Side-chain edits in a minibinder against a bacterial glyoxalase-family protein

The target is a bacterial glyoxalase/bleomycin resistance protein/dioxygenase: MKVVPDGYHTVTPWMISPGNTAQLIDFVVGVFDATELSRVGVGGVIGHAEVRIGDSVVMMFDKPEWPRTPAFLRLYVADDAEVLRRAAERGATVVTEPTELFWGDRVSRFRDPFGHLWWIHQRVAEPTEQELNQRLNDPEFVKAMEYVQSAQFFPNR

The starting binder has 65 residues: SEDLSRSGVRSLKNFFESYLMSPEFFAQQLKQMGVDVSGIDFNNMNADDFKKIFKALLKKLKEQQ

This is the structural model for those sequences.
Amino acid sequence: MKVVPDGYHTVTPWMISPGNTAQLIDFVVGVFDATELSRVGVGGVIGHAEVRIGDSVVMMFDKPEWPRTPAFLRLYVADDAEVLRRAAERGATVVTEPTELFWGDRVSRFRDPFGHLWWIHQRVAEPTEQELNQRLNDPEFVKAMEYVQSAQFFPNR
Amino acid sequence: SEDLSRSGVRSLKNFFESYLMSPEFFAQQLKQMGVDVSGIDFNNMNADDFKKIFKALLKKLKEQQ
């Protein structure tokens, strides 16, 4: 008997929304080319849903009675700029335009309309030590570090 | 001298990812490693500050190999 059932990993994220999980599913499917695996609910409230993004299952449900419970997900994707574009088209707030950092990750960040926070990476290079030194002499990579660090990712309340 | 190992490159990346989340925590981590951070404003770092920190981190990480 396996410790982790087929189709899952040891850790599964939960995304909890105030009553609009059905719309969150559509958003995640459209933005990430995700697959909806299941949903159950009553009267438009989702009691449980599962969506696969890449190799990972994310669980979702509505709990209107709870305080806002933002999820914060860090992902690696094949094309972070396309993910960001699709998210913006679907009402997300862009926090960070696609920006390559000196270690070869391109970063895009957004807040979705459901209160969840997304930090998206695409691996675009694997620099050697010599290339890392060269990149840190390039002021554009230093500006990239400051641009990403200075953004207000978590919204004020 | 000897190039940084793959685990050392990962550690270097992780330190600079820490800067993205909190310049204050990044500064504390550097101080605990014995990196000289005098004169650096971590909330307004310029290119020379980044280069100084990178070189110091690289040296410290290579000493651990």
């Amino acid at each position: 008997m396996k410790v982790v059932p087929d189709g899952y990993h040891t850790v599964t994220p939960w995304m909890i929304s105030p009553g609009n999980t059905a719309q969150l599913i559509d958003f995640v499917v459209g933005v990430f080319d995700a697959t909806e695996l299941s949903r159950v609910g009553v009267g438009g409230v989702i009691g449980h849903a599962e969506v696969r993004i890449g190799d990972s299952v994310v669980m979702m449900f509505d709990k209107p009675e709870w305080p806002r419970t933002p999820a914060f997900l860090r992902l690696y994707v094949a094309d972070d700029a396309e993910v960001l574009r699709r998210a913006a088209e679907r009402g997300a707030t862009v926090v960070t335009e696609p920006t390559e950092l000196f270690w070869g990750d391109r970063v895009s960040r957004f807040r979705d309309p459901f209160g969840h926070l997304w930090w998206i990476h695409q691996r675009v290079a694997e620099p050697t030590e010599q290339e890392l030194n060269q990149r840190l002499n390039d002021p554009e990579f230093v500006k990239a570090m400051e641009y990403v660090q200075s953004a207000q990712f978590f919204p004020n309340r | 001298s000897e190039d940084l190992s793959r685990s050392g490159v990962r550690s270097l990346k992780n330190f600079f990812e820490s800067y993205l989340m909190s310049p204050e925590f990044f500064a504390q981590q550097l101080k605990q490693m014995g990196v000289d951070v005098s004169g650096i404003d971590f909330n307004n770092m310029n290119a020379d500050d980044f280069k100084k920190i990178f070189k110091a981190l690289l040296k410290k990480l290579k000493e651990q190999q």

The target's site combines an aromatic loop (Phe102, Trp103), nearby strand residues (Arg74, Asp105, Trp119) and a helical stretch from Glu129 to Gln149. Binder helix 1 lies across the loop and strands and reaches Met145, while helix 3 follows the helical stretch. Residues named here belong to the binder if numbered 65 or below, and otherwise to the target.

Every structure and every effect on binding is computed, not measured. Each step is compared with the reference, the best design so far, which is initially the starting binder.

1. Does a variant with L20Y and L58Y bind better or worse than the reference? Far worse, by prediction. Leu20 on helix 1 nestles among the target's Trp103, Trp119, Met145, Val148 and Gln149, while Leu58 on helix 3 rests against Glu129. The variant cannot be placed reliably on the target. Tyrosine may be too bulky and polar for the enclosed position 20, though the two edits cannot be separated. Neither is kept.

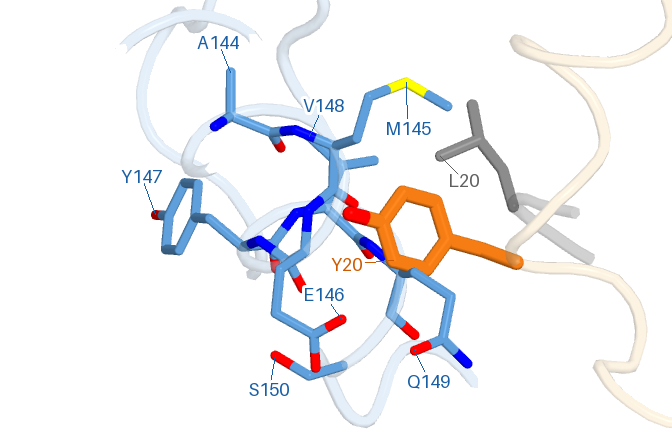
L20Y laid onto the reference pose, with the old side chain gray, the new one orange, and target residues including Met145, Val148 and Gln149 blue. These views use one predicted model apiece and draw its polar contacts as dashes; the discussion ignores those that don't recur across predictions.

2. Which way does affinity move with K51L and L58V? It is predicted to stay about where it is. On helix 3, Lys51 leans on the target's Leu136, and Leu58 on Glu129. Afterwards Leu51 only grazes Asn133, Leu136 and Asn137, and Val58 hardly reaches Glu129. Looser packing here seems to cost little, and the reference stands.

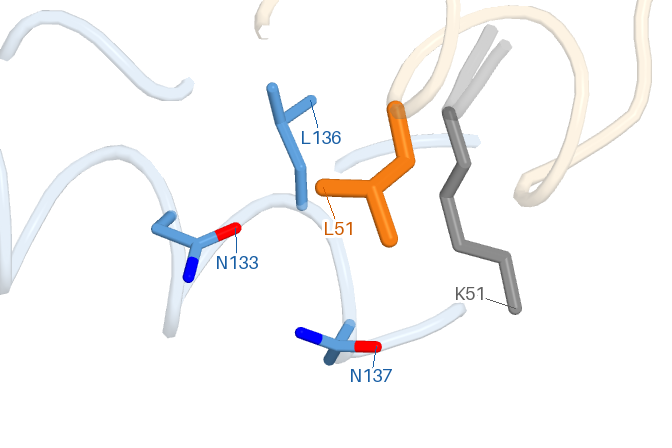
K51L beside target residues Asn133, Leu136 and Asn137.

3. Would F16Q and P23Q hurt the binder's grip? Yes, predicted binding weakens greatly. Phe16 on helix 1 sits against the target's Phe102, Trp103 and Met145, and Pro23 on helix 2 meets Gln149. No dependable bound arrangement emerges for the variant. A polar amide is probably a poor substitute for a ring in that hydrophobic cluster, and losing proline may also loosen the start of helix 2. Both edits are dropped.

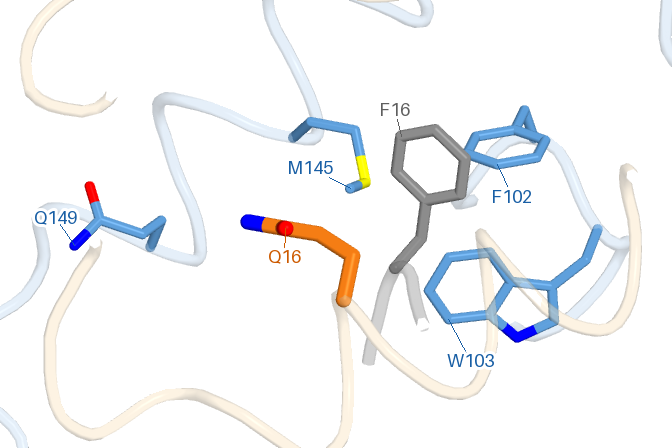
F16Q laid onto the reference pose, near target residues Phe102, Trp103 and Met145.

4. What do V9I and A47R do to the strength of the complex? They strengthen it greatly in the prediction. Ala47 on helix 3 only brushes the target's Val142, whereas Arg47 lies against Val142 and Asn137 and hydrogen-bonds to the Asn137 backbone. On helix 1, Val9 has no consistent partner, while Ile9 lightly touches Pro127, Glu129 and Leu132. Arginine's long stem and hydrogen-bonding tip offer the more visible explanation, but the gain belongs to the pair. Both edits enter the reference.

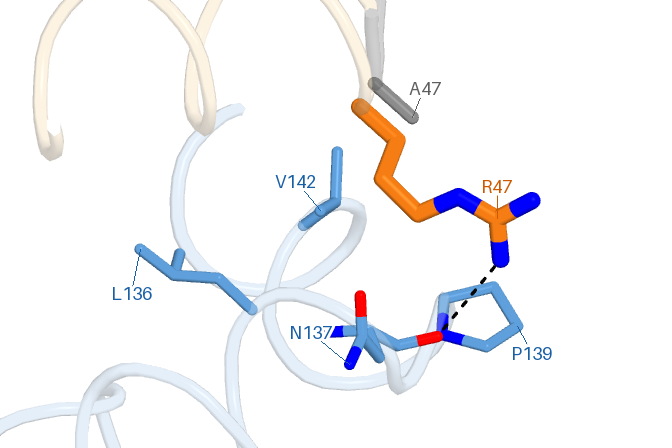
A47R with target residues Leu136, Asn137, Pro139 and Val142.

5. Is a variant with F16W and E17Y a better or worse binder than the new reference? Worse; predicted binding drops. Trp16 keeps the same target partners as Phe16. Glu17 on helix 1 forms a salt bridge with the target's Arg74, despite lying near the like-charged Asp105. Tyr17 trades that bridge for a hydrogen bond, keeps contact with Trp103 and adds Trp119 and His121. Elsewhere, Tyr19 loses its hydrogen bond to Glu146. The added packing may not repay the lost polar interactions, and the reference is unchanged.

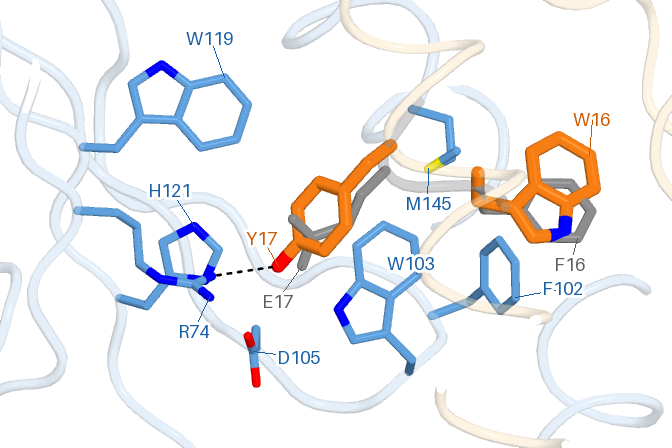
E17Y and F16W among target residues Arg74, Phe102, Trp103, Trp119, His121 and Met145.

6. In which direction do F16W and R47V move affinity? Downward, as computed. Trp16 again meets the target's Phe102, Trp103 and Met145. Val47 touches Pro139 and Val142, but its side chain cannot hydrogen-bond to the Asn137 backbone as arginine's does. Although Lys51 gains packing against Asn137, the missing bond, the larger ring at 16, or both may outweigh it. Neither edit is carried forward.

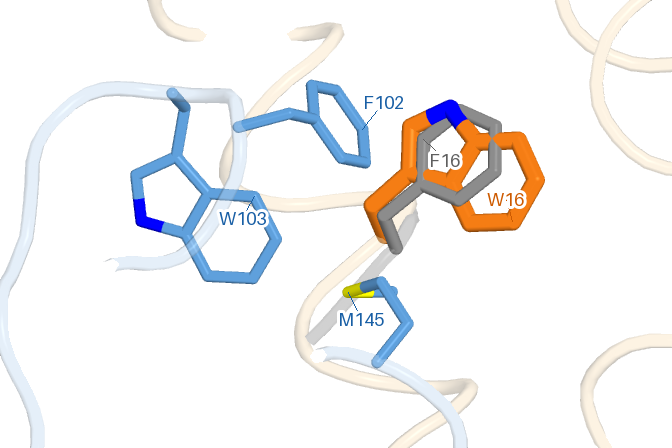
F16W against target residues Phe102, Trp103 and Met145.

7. Would R47F and L58K loosen the binder's hold? Yes, the modelled hold is far weaker. Phe47 covers the target's Asn137, Pro139 and Val142 but gives up the backbone hydrogen bond. Lys58 stays against Glu129, adding a salt bridge to it and a hydrogen bond to Asn133, and Leu4 also settles against Glu129. However, Phe16 loses contact with Trp103, and Lys51 loses its hydrogen bond to Asn137. The links to Asn137 and Trp103 may be worth more than those gained around Glu129. The reference stays.

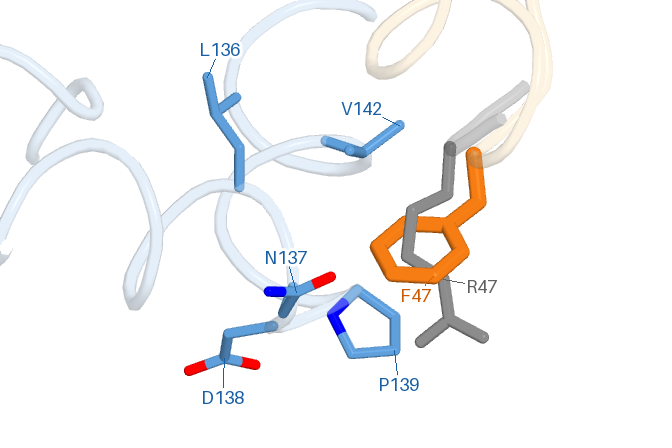
R47F near target residues Asn137, Pro139 and Val142.

8. How do Y19S and P23S affect the strength of the complex? They are predicted to weaken it severely. Tyr19 on helix 1 lies over the target's Met145 and Gln149 and hydrogen-bonds to Glu146, with Pro23 also against Gln149. The variant's position on the target is uncertain. Serine retains a hydroxyl but lacks tyrosine's reach and proline's rigidity, so this edge of the interface plausibly loses its support. The edits are set aside.

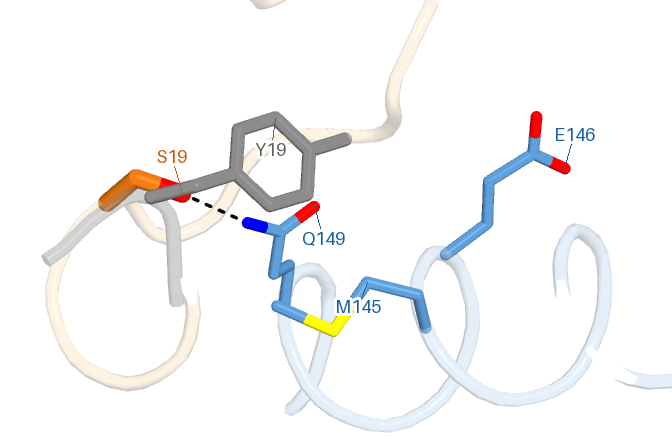
Y19S with target residues Met145, Glu146 and Gln149.

9. Does the binder do better or worse with F25A and L58V? Far worse; expected binding falls and no trustworthy pose remains. Leu58 contacts the target's Glu129, while Phe25 on helix 2 has no lasting target contact, so the interface alone explains little. Because L58V was part of a harmless pair in step 2, suspicion falls on F25A, which may remove a ring that supports the binder's own fold. The pair is not kept.

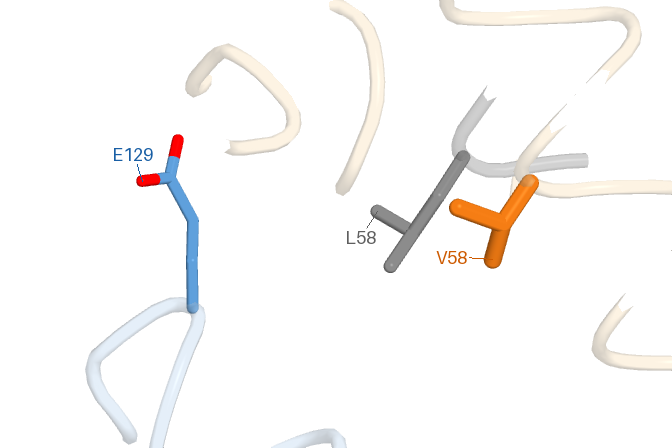
L58V beside target residue Glu129.

10. Where does affinity go with F16I and Y19R? Steeply downward, in the prediction. The edits remove two helix 1 rings that both touch the target's Met145, one also meeting Phe102 and Trp103, the other Glu146 and Gln149. The new contacts are too uncertain to read. Isoleucine is still hydrophobic and arginine could in principle pair with Glu146, so the result suggests that ring shape matters at one or both positions. The reference holds.

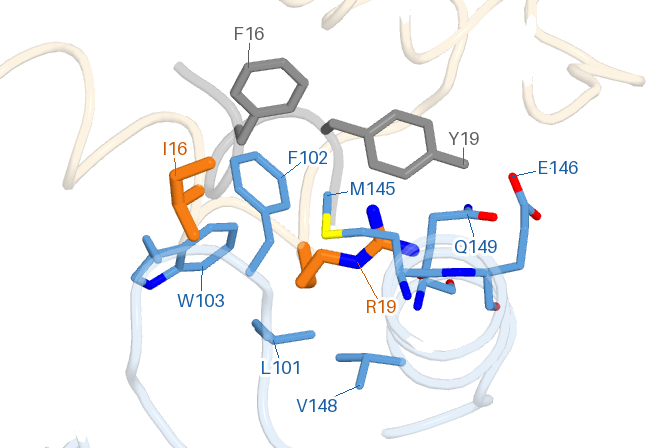
Y19R and F16I laid onto the reference pose, with target residues Phe102, Trp103, Met145, Glu146 and Gln149.

11. Would L20V and P23T harm the binder's grip? Yes, computed binding is much weaker, with no well-defined complex. Valine is shorter than Leu20 and may fail to span the space between the target's Trp103, Met145, Val148 and Gln149. Together with step 1, this suggests a close fit for leucine. Yet threonine also replaces the proline that meets Gln149, so the blame cannot be assigned. Both edits are discarded.

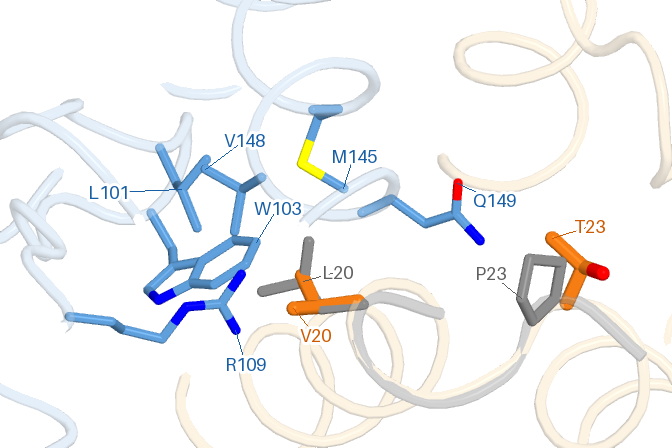
L20V and P23T near target residues Trp103, Met145, Val148 and Gln149.

12. What happens to the strength of the complex with D3H and F54W? Its predicted strength falls sharply. Asp3, in the binder's opening loop, sits near the like-charged Glu129 of the target, and Phe54 on helix 3 fits against Leu132, Asn133 and Leu136. The variant finds no convincing placement. Removing a repulsion would ordinarily help, so crowding by the larger tryptophan is the likelier cause, though it is not tested alone. The reference is retained.

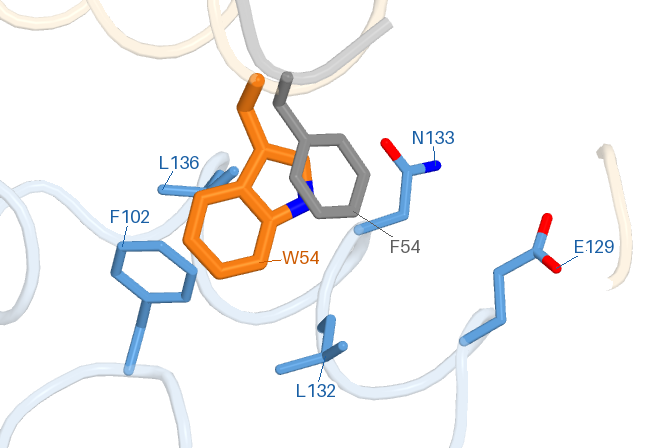
F54W laid onto the reference pose, among target residues Leu132, Asn133 and Leu136.

13. Is binding better or worse with E17Y and R47L? Worse, according to the prediction. Tyr17 again exchanges the salt bridge to the target's Arg74 for a hydrogen bond and wider aromatic contact. Leu47 rests on Asn137, Pro139 and Val142 without arginine's backbone bond. Lys51 gains packing with Asn137, while Phe16 loses Trp103. As in steps 5 and 6, nonpolar contact appears a poor trade for a well-placed polar interaction. Neither edit is adopted.

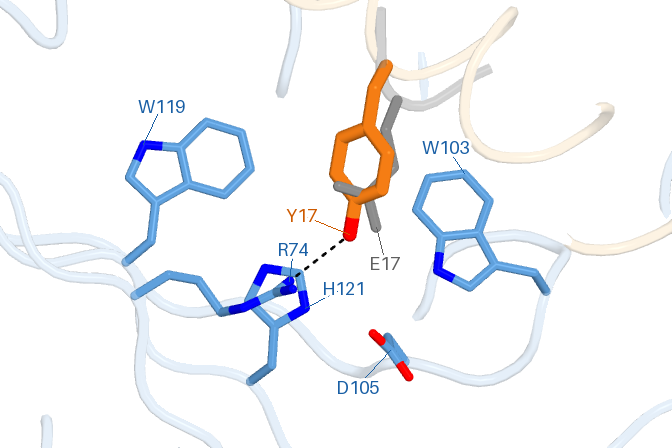
E17Y with target residues Arg74, Trp103, Asp105, Trp119 and His121.

14. Which way do E17D and F50I shift affinity? Far downward, as modelled. Glu17 reaches the target's Arg74 and Trp103, and Phe50 on helix 3 presses against Val142 and Met145. The variant has no reliable pose to compare. Aspartate keeps the charge but may fall short of Arg74, and isoleucine stays hydrophobic but may not fill the space left by the ring. Either could explain the loss, and the reference remains.

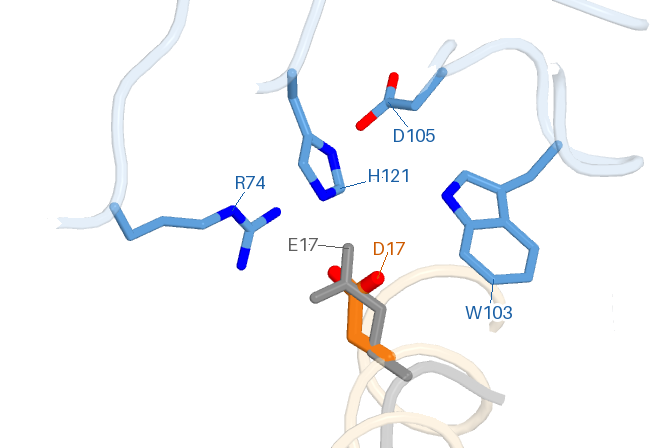
E17D near target residues Arg74, Trp103, Asp105 and His121.

15. Would F16H and K51L weaken the hold on the target? Yes, by a wide predicted margin, leaving the bound geometry unresolved. Leucine cannot reproduce Lys51's hydrogen bond to the target's Asn137, and histidine offers Phe102, Trp103 and Met145 a smaller, more polar ring than Phe16 does. K51L was tolerated in step 2, which points toward F16H, although Lys51 lacked that hydrogen bond then. Both edits are left behind.

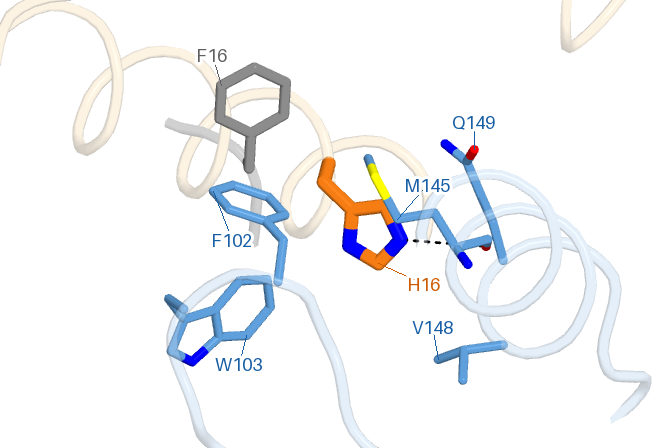
F16H beside target residues Phe102, Trp103 and Met145.

16. What do L12I and L58V do to the complex? They are predicted to strengthen it. Leu12 on helix 1 skims the target's Leu132, and Ile12 skims Phe102 as well. Val58 keeps Leu58's contact with Glu129. Elsewhere, Ile9 gains packing with Glu129 and Lys51 with Leu136, while Tyr19 loses its hydrogen bond to Glu146. The new side chains may let the helices seat more snugly, but these small changes only partly explain the gain. Both edits join the reference.

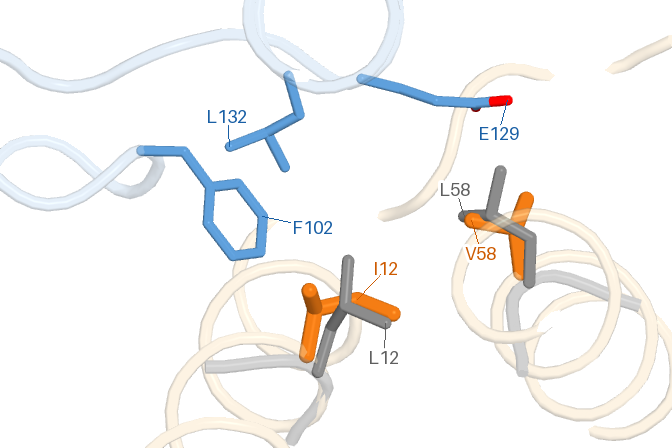
L58V and L12I with target residues Phe102, Glu129 and Leu132.

17. Does a variant with F15I and K55N bind better or worse than this reference? Better; predicted binding improves. Neither Phe15 nor Ile15 on helix 1 has a regular target partner, and Asn55 on helix 3, like Lys55, only grazes the target's Asn133. Lys51 gains a hydrogen bond to Asn133, and Ile9 shifts from Glu129 and Leu132 to Thr128. The edited residues' own contacts do not explain the result, so the effect is presumably indirect. Both edits are carried forward.

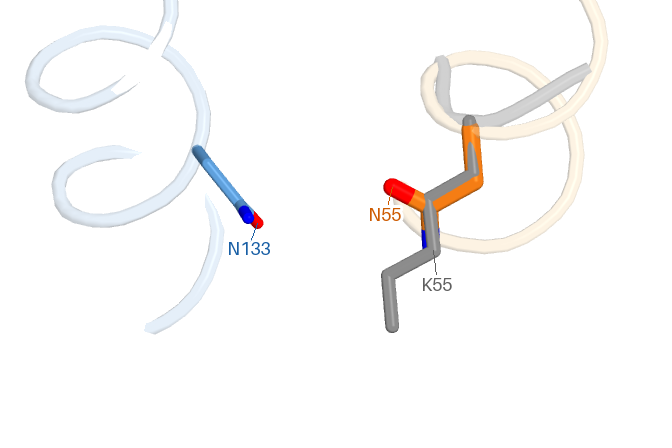
K55N beside target residue Asn133.

The best design overall comes from step 17. It carries V9I, L12I, F15I, A47R, K55N and L58V, has a confidently modelled interface, and is predicted to bind far better than the start.

Its sequence is: SEDLSRSGIRSIKNIFESYLMSPEFFAQQLKQMGVDVSGIDFNNMNRDDFKKIFNALVKKLKEQQ

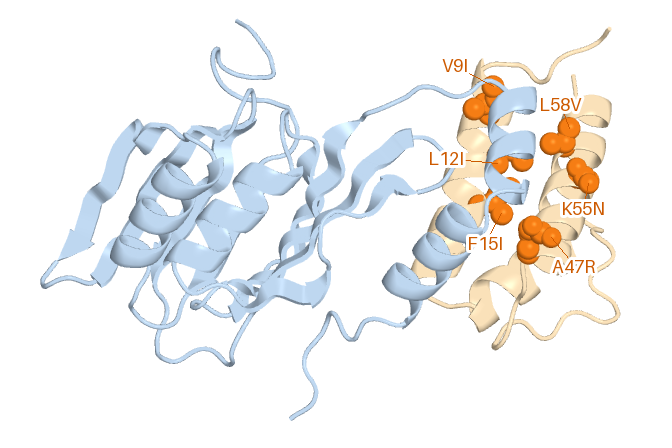
The whole final complex, with the target pale blue, the binder pale orange and the side chains that differ from the start as orange spheres.

Against this target, the predictions favor a closely fitted hydrophobic center. The binder's Phe16 and Leu20 meet the target's Trp103 and Met145, Tyr19 and Pro23 cover Gln149, and Phe50 and Phe54 lie along the helical stretch. Every variant that alters one of these positions ranks lower, although each carries two edits, so individual costs remain inferred.

Around that center, the predictions favor polar side chains with reach: Glu17 for the target's Arg74, Arg47 for the backbone of Asn137, and Lys51 for Asn133 and Asn137. Positions with little or no direct contact offer room for adjustment, and the best design has isoleucine at 9, 12 and 15, asparagine at 55 and valine at 58.

The predictions argue against enlarging or shrinking the central side chains or making them more polar, against shortening Glu17, and against trading the charged residues at 17 and 47 for more hydrophobic ones. They also suggest keeping Phe25, which may support the binder's fold without steadily touching the target.